The target is the extracellular guanyl-specific ribonuclease Fl1, an RNA-cleaving enzyme from the fungus Gibberella baccata. The site in question consists almost entirely of loops.

Target sequence: EASTCGSTPYSASQVRAAANAACQYYQSDDTAGSTTYPHTYNNYEGFDFAVNGPYQEFPIRTGGVYSGGSPGADRVIINTSCQYAGAITHTGASGNNFVGCSNST

Starting design, a 92-residue minibinder: ESPAEIFAREMKAFGKESKEKGLSVEEMHKLFVKFVNKFAERMPKRDPSFNTNAFYDHIDDYFAKKGITKFFNALKNGDLTEEDIKELMGLR

The two are predicted to dock like this:
């Protein structure tokens, strides 16, 4: 499912690739490069995801699948069964909070 | 005791144990991620003002800017300063 985070559009294939990478790292008990991603997303913001937690968050970037470095503002969320939950972003949120990305491009 | 004081104390214990076990930087990074995850799970229950998003963002920003090698070597050798800990947590 494609998403737009702030003004940054992500195609369905970009979203799927990021979610798949998150799943692969999670299942291997590993993180991308020297980072903490993926890690547990507690959903204190209260997003109404269609799939149940626990959740993992992982950066989504336009330049390819995240492999380390600055995470940017945008995240995909999966659960621990590797089901895609949604995309969220710091863009348009205050401080370190998240808002949901939209489903349209 | 503040979340920063707890984190600093627990990091120093982590560093001492890592030195005793002869862990590499890579091994320390993997274990540190697990330590950070447990801390982030526990701390909001203790202190509702603790912002998990900020905690992770600052750690990843620190690692992106400074790299992990110097950090974990300093931690293992007991050379991590109060300034390093504050920067890691996004405190001044």
């Amino acid at each position: 499912e494609a998403s737009t985070c702030g003004s940054t559009p992500y195609s369905a294939s970009q979203v799927r690739a990021a979610a798949n990478a998150a799943c692969q790292y999670y299942q291997s008990d590993d993180t991308a490069g020297s980072t903490t991603y993926p890690h547990t997303y507690n959903n204190y913001e209260g997003f109404d995801f269609a799939v149940n937690g626990p959740y993992q968050e992982f950066p989504i970037r336009t330049g390819g699948v995240y492999s380390g470095g600055s995470p940017g503002a945008d995240r995909v969320i999966i659960n621990t069964s590797c089901q895609y939950a949604g995309a969220i972003t710091h863009t348009g949120a205050s401080g370190n909070n998240f808002v949901g990305c939209s489903n349209s491009t | 005791e503040s979340p920063a004081e707890i984190f600093a104390r627990e990091m120093k214990a982590f560093g001492k144990e890592s030195k005793e076990k002869g862990l590499s930087v890579e091994e320390m990074h993997k274990l540190f991620v697990k330590f950070v995850n447990k801390f982030a799970e526990r701390m909001p229950k203790r202190d509702p003002s603790f912002n998990t998003n900020a905690f992770y963002d600052h750690i990843d920003d620190y690692f992106a800017k400074k790299g992990i090698t110097k950090f974990f070597n300093a931690l293992k050798n007991g050379d991590l300063t109060e300034e390093d800990i504050k920067e890691l947590m996004g405190l001044r």

The binder's helices 2 and 3 lie against a target stretch running from D29 to E45, and helix 3 also reaches target R75, H90, N96 and F98. All structures and outcomes here are computed predictions, untested by experiment. Mutations always refer to the binder, and each variant is compared with the reference, the best design so far.

Does T52→S render the binder less effective at binding the target?

Prediction: Probably, so the starting design remains the reference. This helix 3 position only grazes target N42 and Y44, with or without threonine's methyl group. Elsewhere, binder H29 loses its hydrogen bond to the target S34 backbone while binder E41 gains one to target T40, leaving no clear cause.

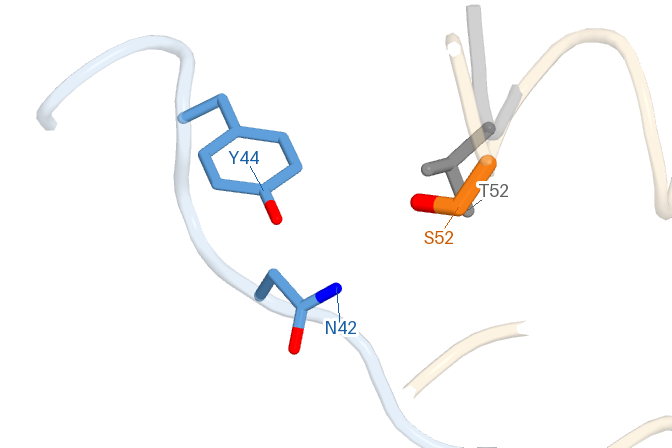
T52→S, with the old side chain in gray, the new one in orange, and target N42 and Y44 in blue. These views use one predicted model apiece and draw its polar contacts as dashes; some don't hold up in repeat predictions, and the text doesn't count them.

Does E82→S weaken the interaction between the binder and the target?

Prediction: No, the interaction is essentially unaffected, and the reference stays. Neither side chain makes lasting contact with the target from this helix 5 position.

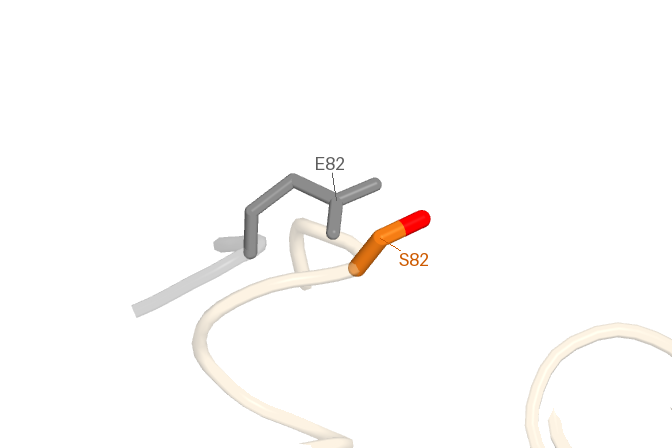
E82→S, with no target residue close enough to draw.

With K86→L, is binding tightened or loosened?

Prediction: Tightened, by the look of it, and L86 joins the reference. Neither lysine nor leucine steadily touches the target from helix 5, so the contacts do not explain the gain.

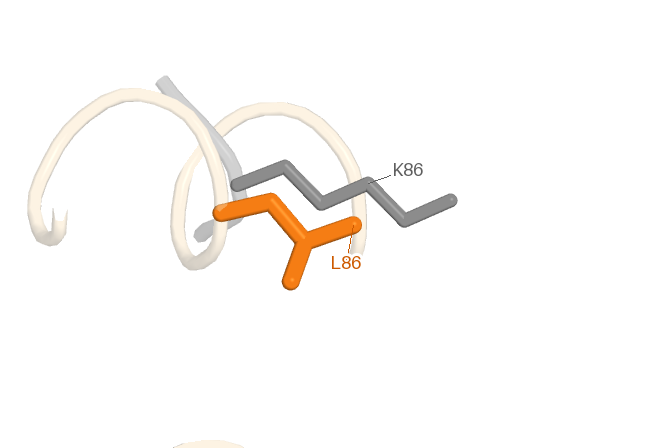
K86→L, with no target residue near enough to show.

Do D60→L and F63→Y leave the binder binding better or worse than the reference?

Prediction: Far worse, and both helix 3 mutations are dropped. Binder D60 hydrogen-bonds to the backbone and side chain of target T36. Leucine cannot do this, and merely rests against target T35, Y37 and P71. Binder Y63 meets target S34 more fully than phenylalanine does. The lost hydrogen bonds are a plausible cause, but the mutations' effects cannot be separated.

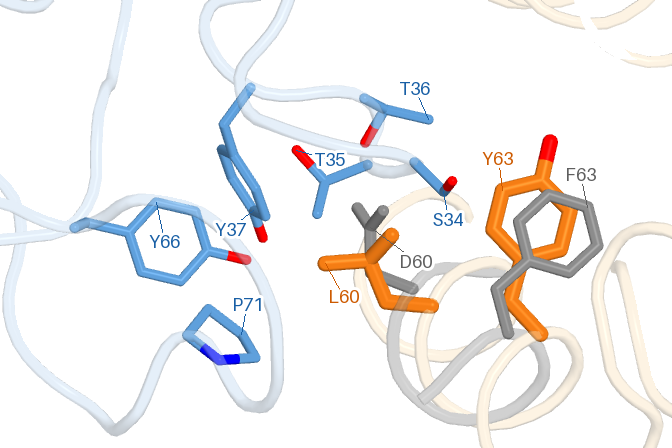
D60→L and F63→Y, with target S34, T35, T36, Y37 and P71.

Does Y56→L make the binder less effective?

Prediction: Yes, less effective, so tyrosine stays. Leucine still touches target T36 and H39 from helix 3, but the binder shifts. Hydrogen bonds disappear between binder H29 and the target backbone, and between binder N53 and target E45. A broad aromatic ring may seat the helix better.

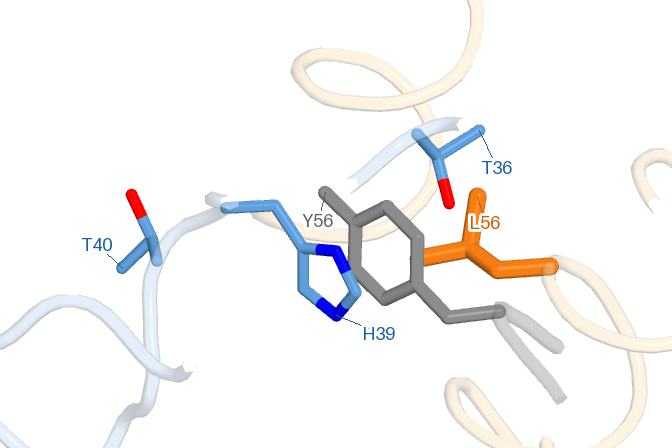
Y56→L, with target T36, H39 and T40.

Do P44→W and A54→L weaken the interaction?

Prediction: Yes, severely, and neither is kept. In the reference, P44 in helix 2 lies against target Y44, and A54 in helix 3 against target N96. The variant cannot be placed reliably on the target. Added bulk at either position could be responsible.

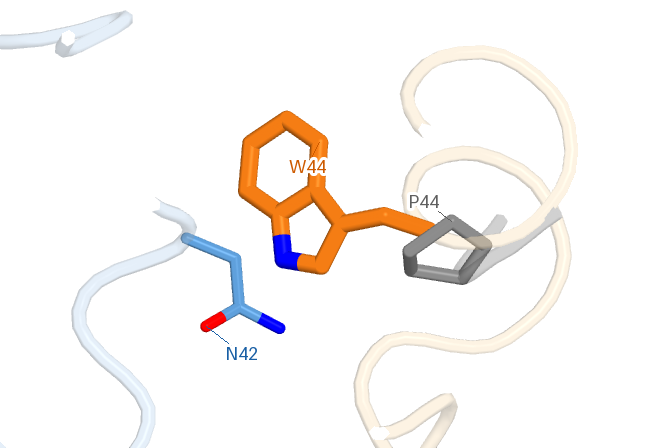
P44→W near target N42, with the old binder laid onto the new pose.

With A54→S and I68→L, is binding tightened or loosened?

Prediction: Loosened, it appears, so the reference holds. Binder position 54 still meets target N96, and position 68 in helix 4 still meets target S34. However, binder H29 and D57 lose hydrogen bonds to the target's T35 backbone and H90, respectively. Either mutation may subtly disturb the fit.

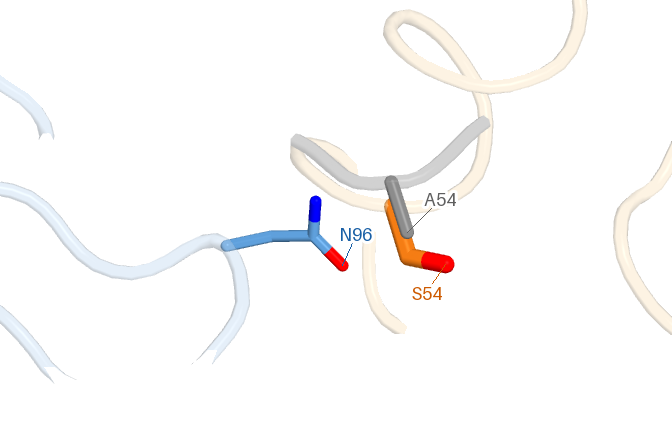
A54→S, with target N96.

Does Y56→F leave binding better or worse than in the reference?

Prediction: Better, and F56 is carried forward alongside L86. Without its hydroxyl, the ring stays against target H39 and exchanges target T36 for T40. Binder N37 now touches target H39 and hydrogen-bonds to the T40 backbone, while binder T52 bonds to target N42. These gains may outweigh the lost bond from binder H29 to target S34.

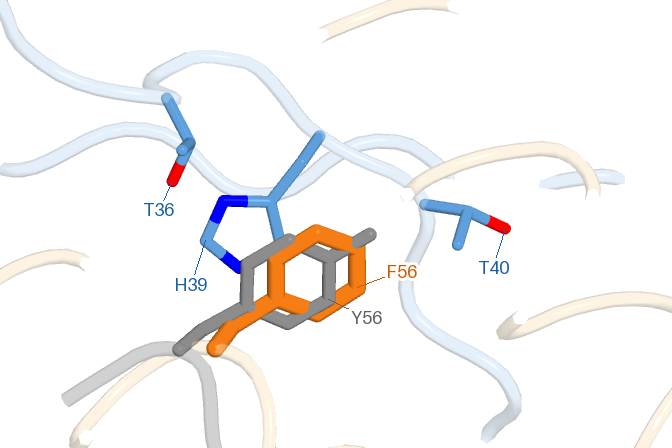
Y56→F, with target T36, H39 and T40.

Do H29→F and F56→Y render the binder less effective?

Prediction: No, more effective, and this variant becomes the reference. In helix 2, F29 gives up histidine's hydrogen bond to the target T35 backbone but lies against both S34 and T35. Binder Y56 returns to target T36 and H39. Only H29→F distinguishes this design from the earlier K86→L reference, so it accounts for the gain over that design, perhaps by covering the loop better.

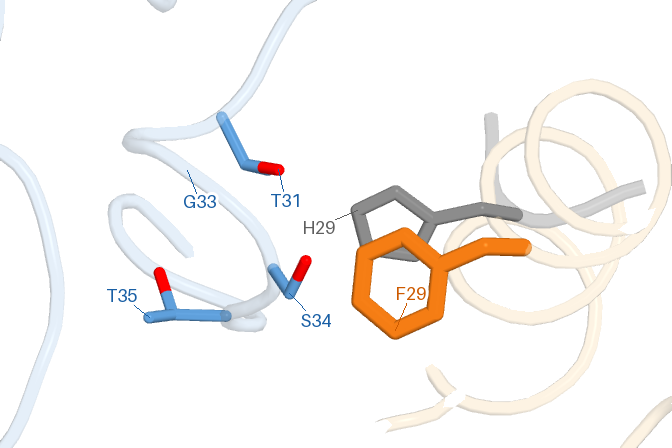
H29→F, with target T31, G33, S34 and T35.

Do V33→N and Y56→I weaken the interaction?

Prediction: Yes, greatly, and both are discarded. In the reference, V33 in helix 2 brushes target T31 and T35, while Y56 rests on target T36 and H39. No dependable bound arrangement emerges for the variant. Losing the ring would fit the Y56→L result, though the polar asparagine may contribute.

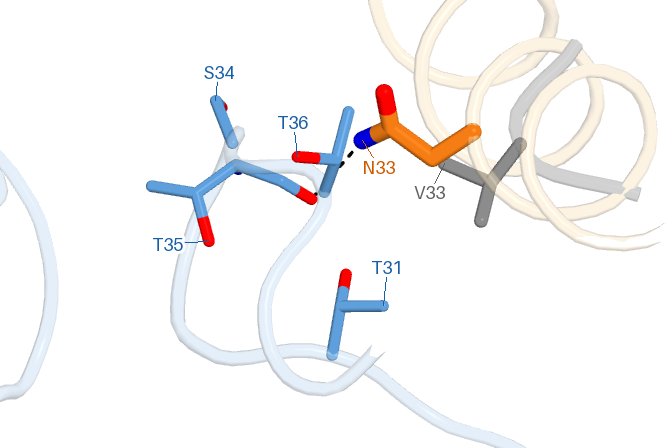
V33→N, with target T31, S34, T35 and T36.

With K34→R and D60→T, is binding tightened or loosened?

Prediction: Loosened, seemingly, so the reference is unchanged. Arginine in helix 2 preserves lysine's salt bridge to target D29. Threonine touches target T35, Y37 and P71 but, despite its hydroxyl, does not reproduce aspartate's hydrogen bonds to target T36. That makes D60→T the likelier cause, without isolating it.

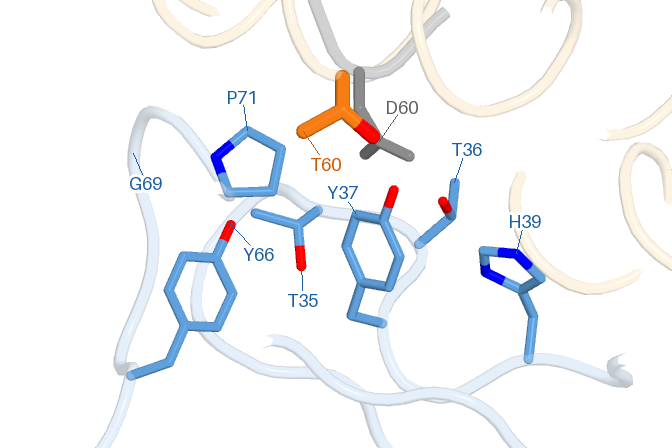
D60→T, with target T35, T36, Y37 and P71.

Do K34→S and Y56→R leave the binder binding better or worse than the reference?

Prediction: Far worse, and neither is retained. Serine lacks the charge for lysine's salt bridge to target D29, and arginine replaces the ring beside target T36 and H39. Either could matter, but the variant's placement is too uncertain to read new contacts.

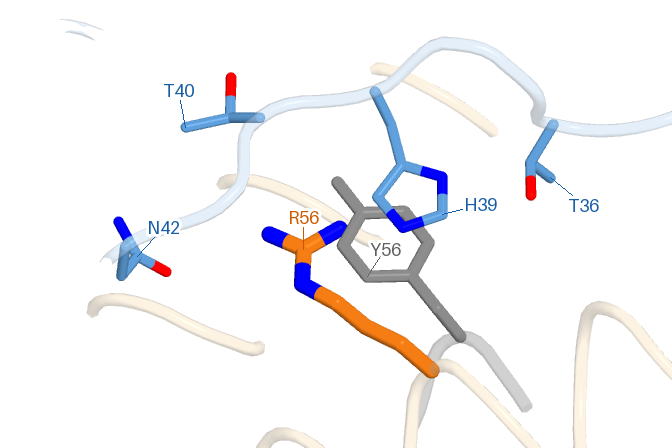
Y56→R, with target T36, H39, T40 and N42.

Do D60→I and I68→S make the binder less effective?

Prediction: Yes, much less effective, so the reference stands. Binder I60 touches target Y37 but loses the hydrogen bonds to T36, and the small S68 no longer holds contact with target S34. The binder shifts, and its D57 loses the bond to target H90. Both mutations may help release the loop.

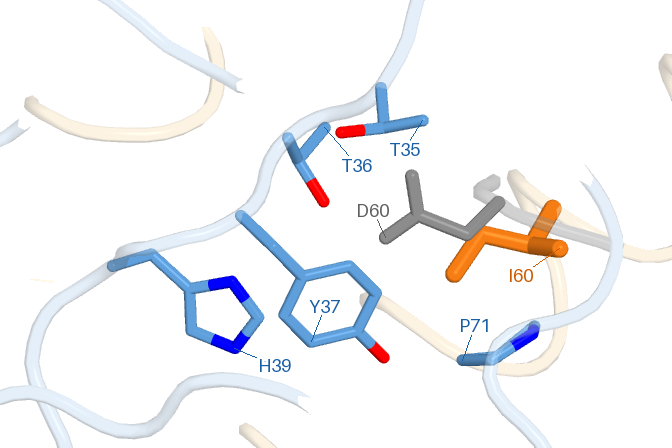
D60→I, with target T35, T36, Y37, H39 and P71.

Does V36→H weaken the interaction?

Prediction: Yes, sharply, so valine stays. Binder V36 in helix 2 only skims target T36, and histidine finds no steady target partner. Binder Y56 and I68 lose contact with target T36 and S34, respectively, suggesting that the larger, more polar side chain disrupts surrounding packing.

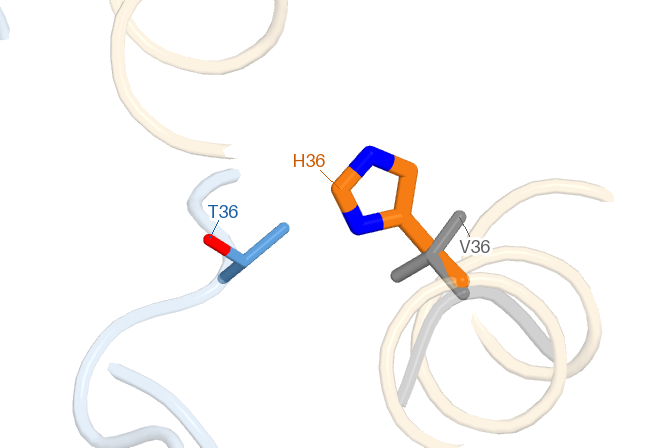
V36→H, with target T36.

With Y56→R alone, is binding tightened or loosened?

Prediction: Greatly loosened, and the mutation is dropped. Arginine touches target H39 and hydrogen-bonds to the T40 backbone, but gives up tyrosine's contact with T36. Binder D60 also loses its packing and backbone hydrogen bond with target T36. A flexible, charged chain seems a poor substitute for the ring.

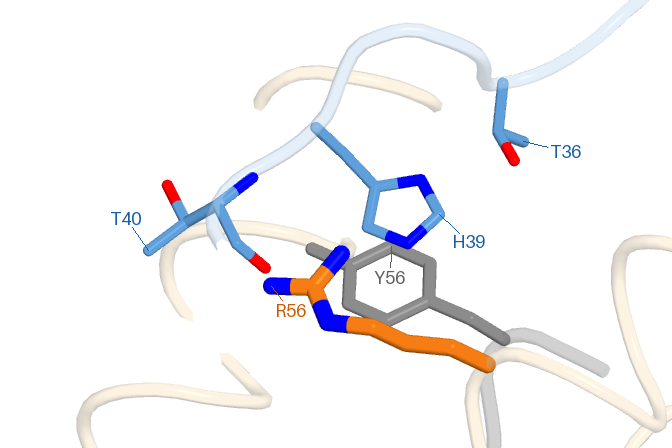
Y56→R, with target T36, H39 and T40.

The best design overall carries H29→F and K86→L, and is predicted to bind far better than the start, with a confidently modelled interface.

Final sequence: ESPAEIFAREMKAFGKESKEKGLSVEEMFKLFVKFVNKFAERMPKRDPSFNTNAFYDHIDDYFAKKGITKFFNALKNGDLTEEDILELMGLR

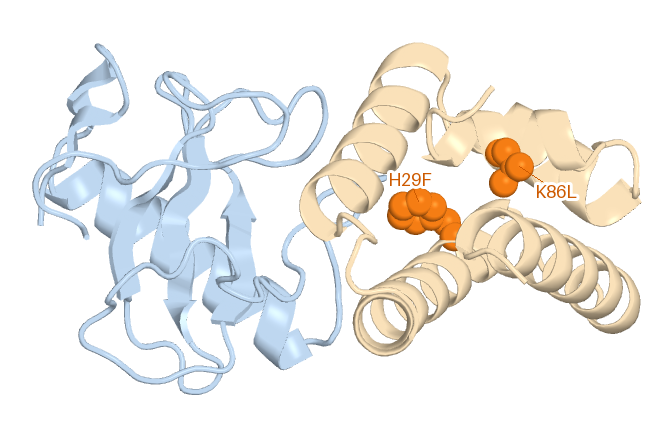
The final complex, with the target in pale blue, the binder in pale orange, and the side chains from H29→F and K86→L as orange spheres.

The predictions favor a binder that holds the target's S34 to H39 stretch through aromatic packing and well-placed hydrogen bonds. That means phenylalanine at binder position 29, tyrosine or phenylalanine at 56, and probably aspartate at 60 to bond with target T36, although D60 is only ever changed alongside another residue. Leucine at 86 is also favored, for reasons the contacts leave open.

Around this center, binder K30 and K34 form salt bridges with target D30 and D29, respectively. Binder N53 hydrogen-bonds to target E45 and N96, and binder D57 to target H90 and N96. The binder's small A54 fits against target N96, and its nonpolar I68 against target S34. None of these positions is tested alone.

The predictions argue against leucine or arginine at binder position 56 and histidine at 36. On the less direct evidence of paired mutations, they also discourage replacing D60 or I68 and adding bulk at 44 and 54.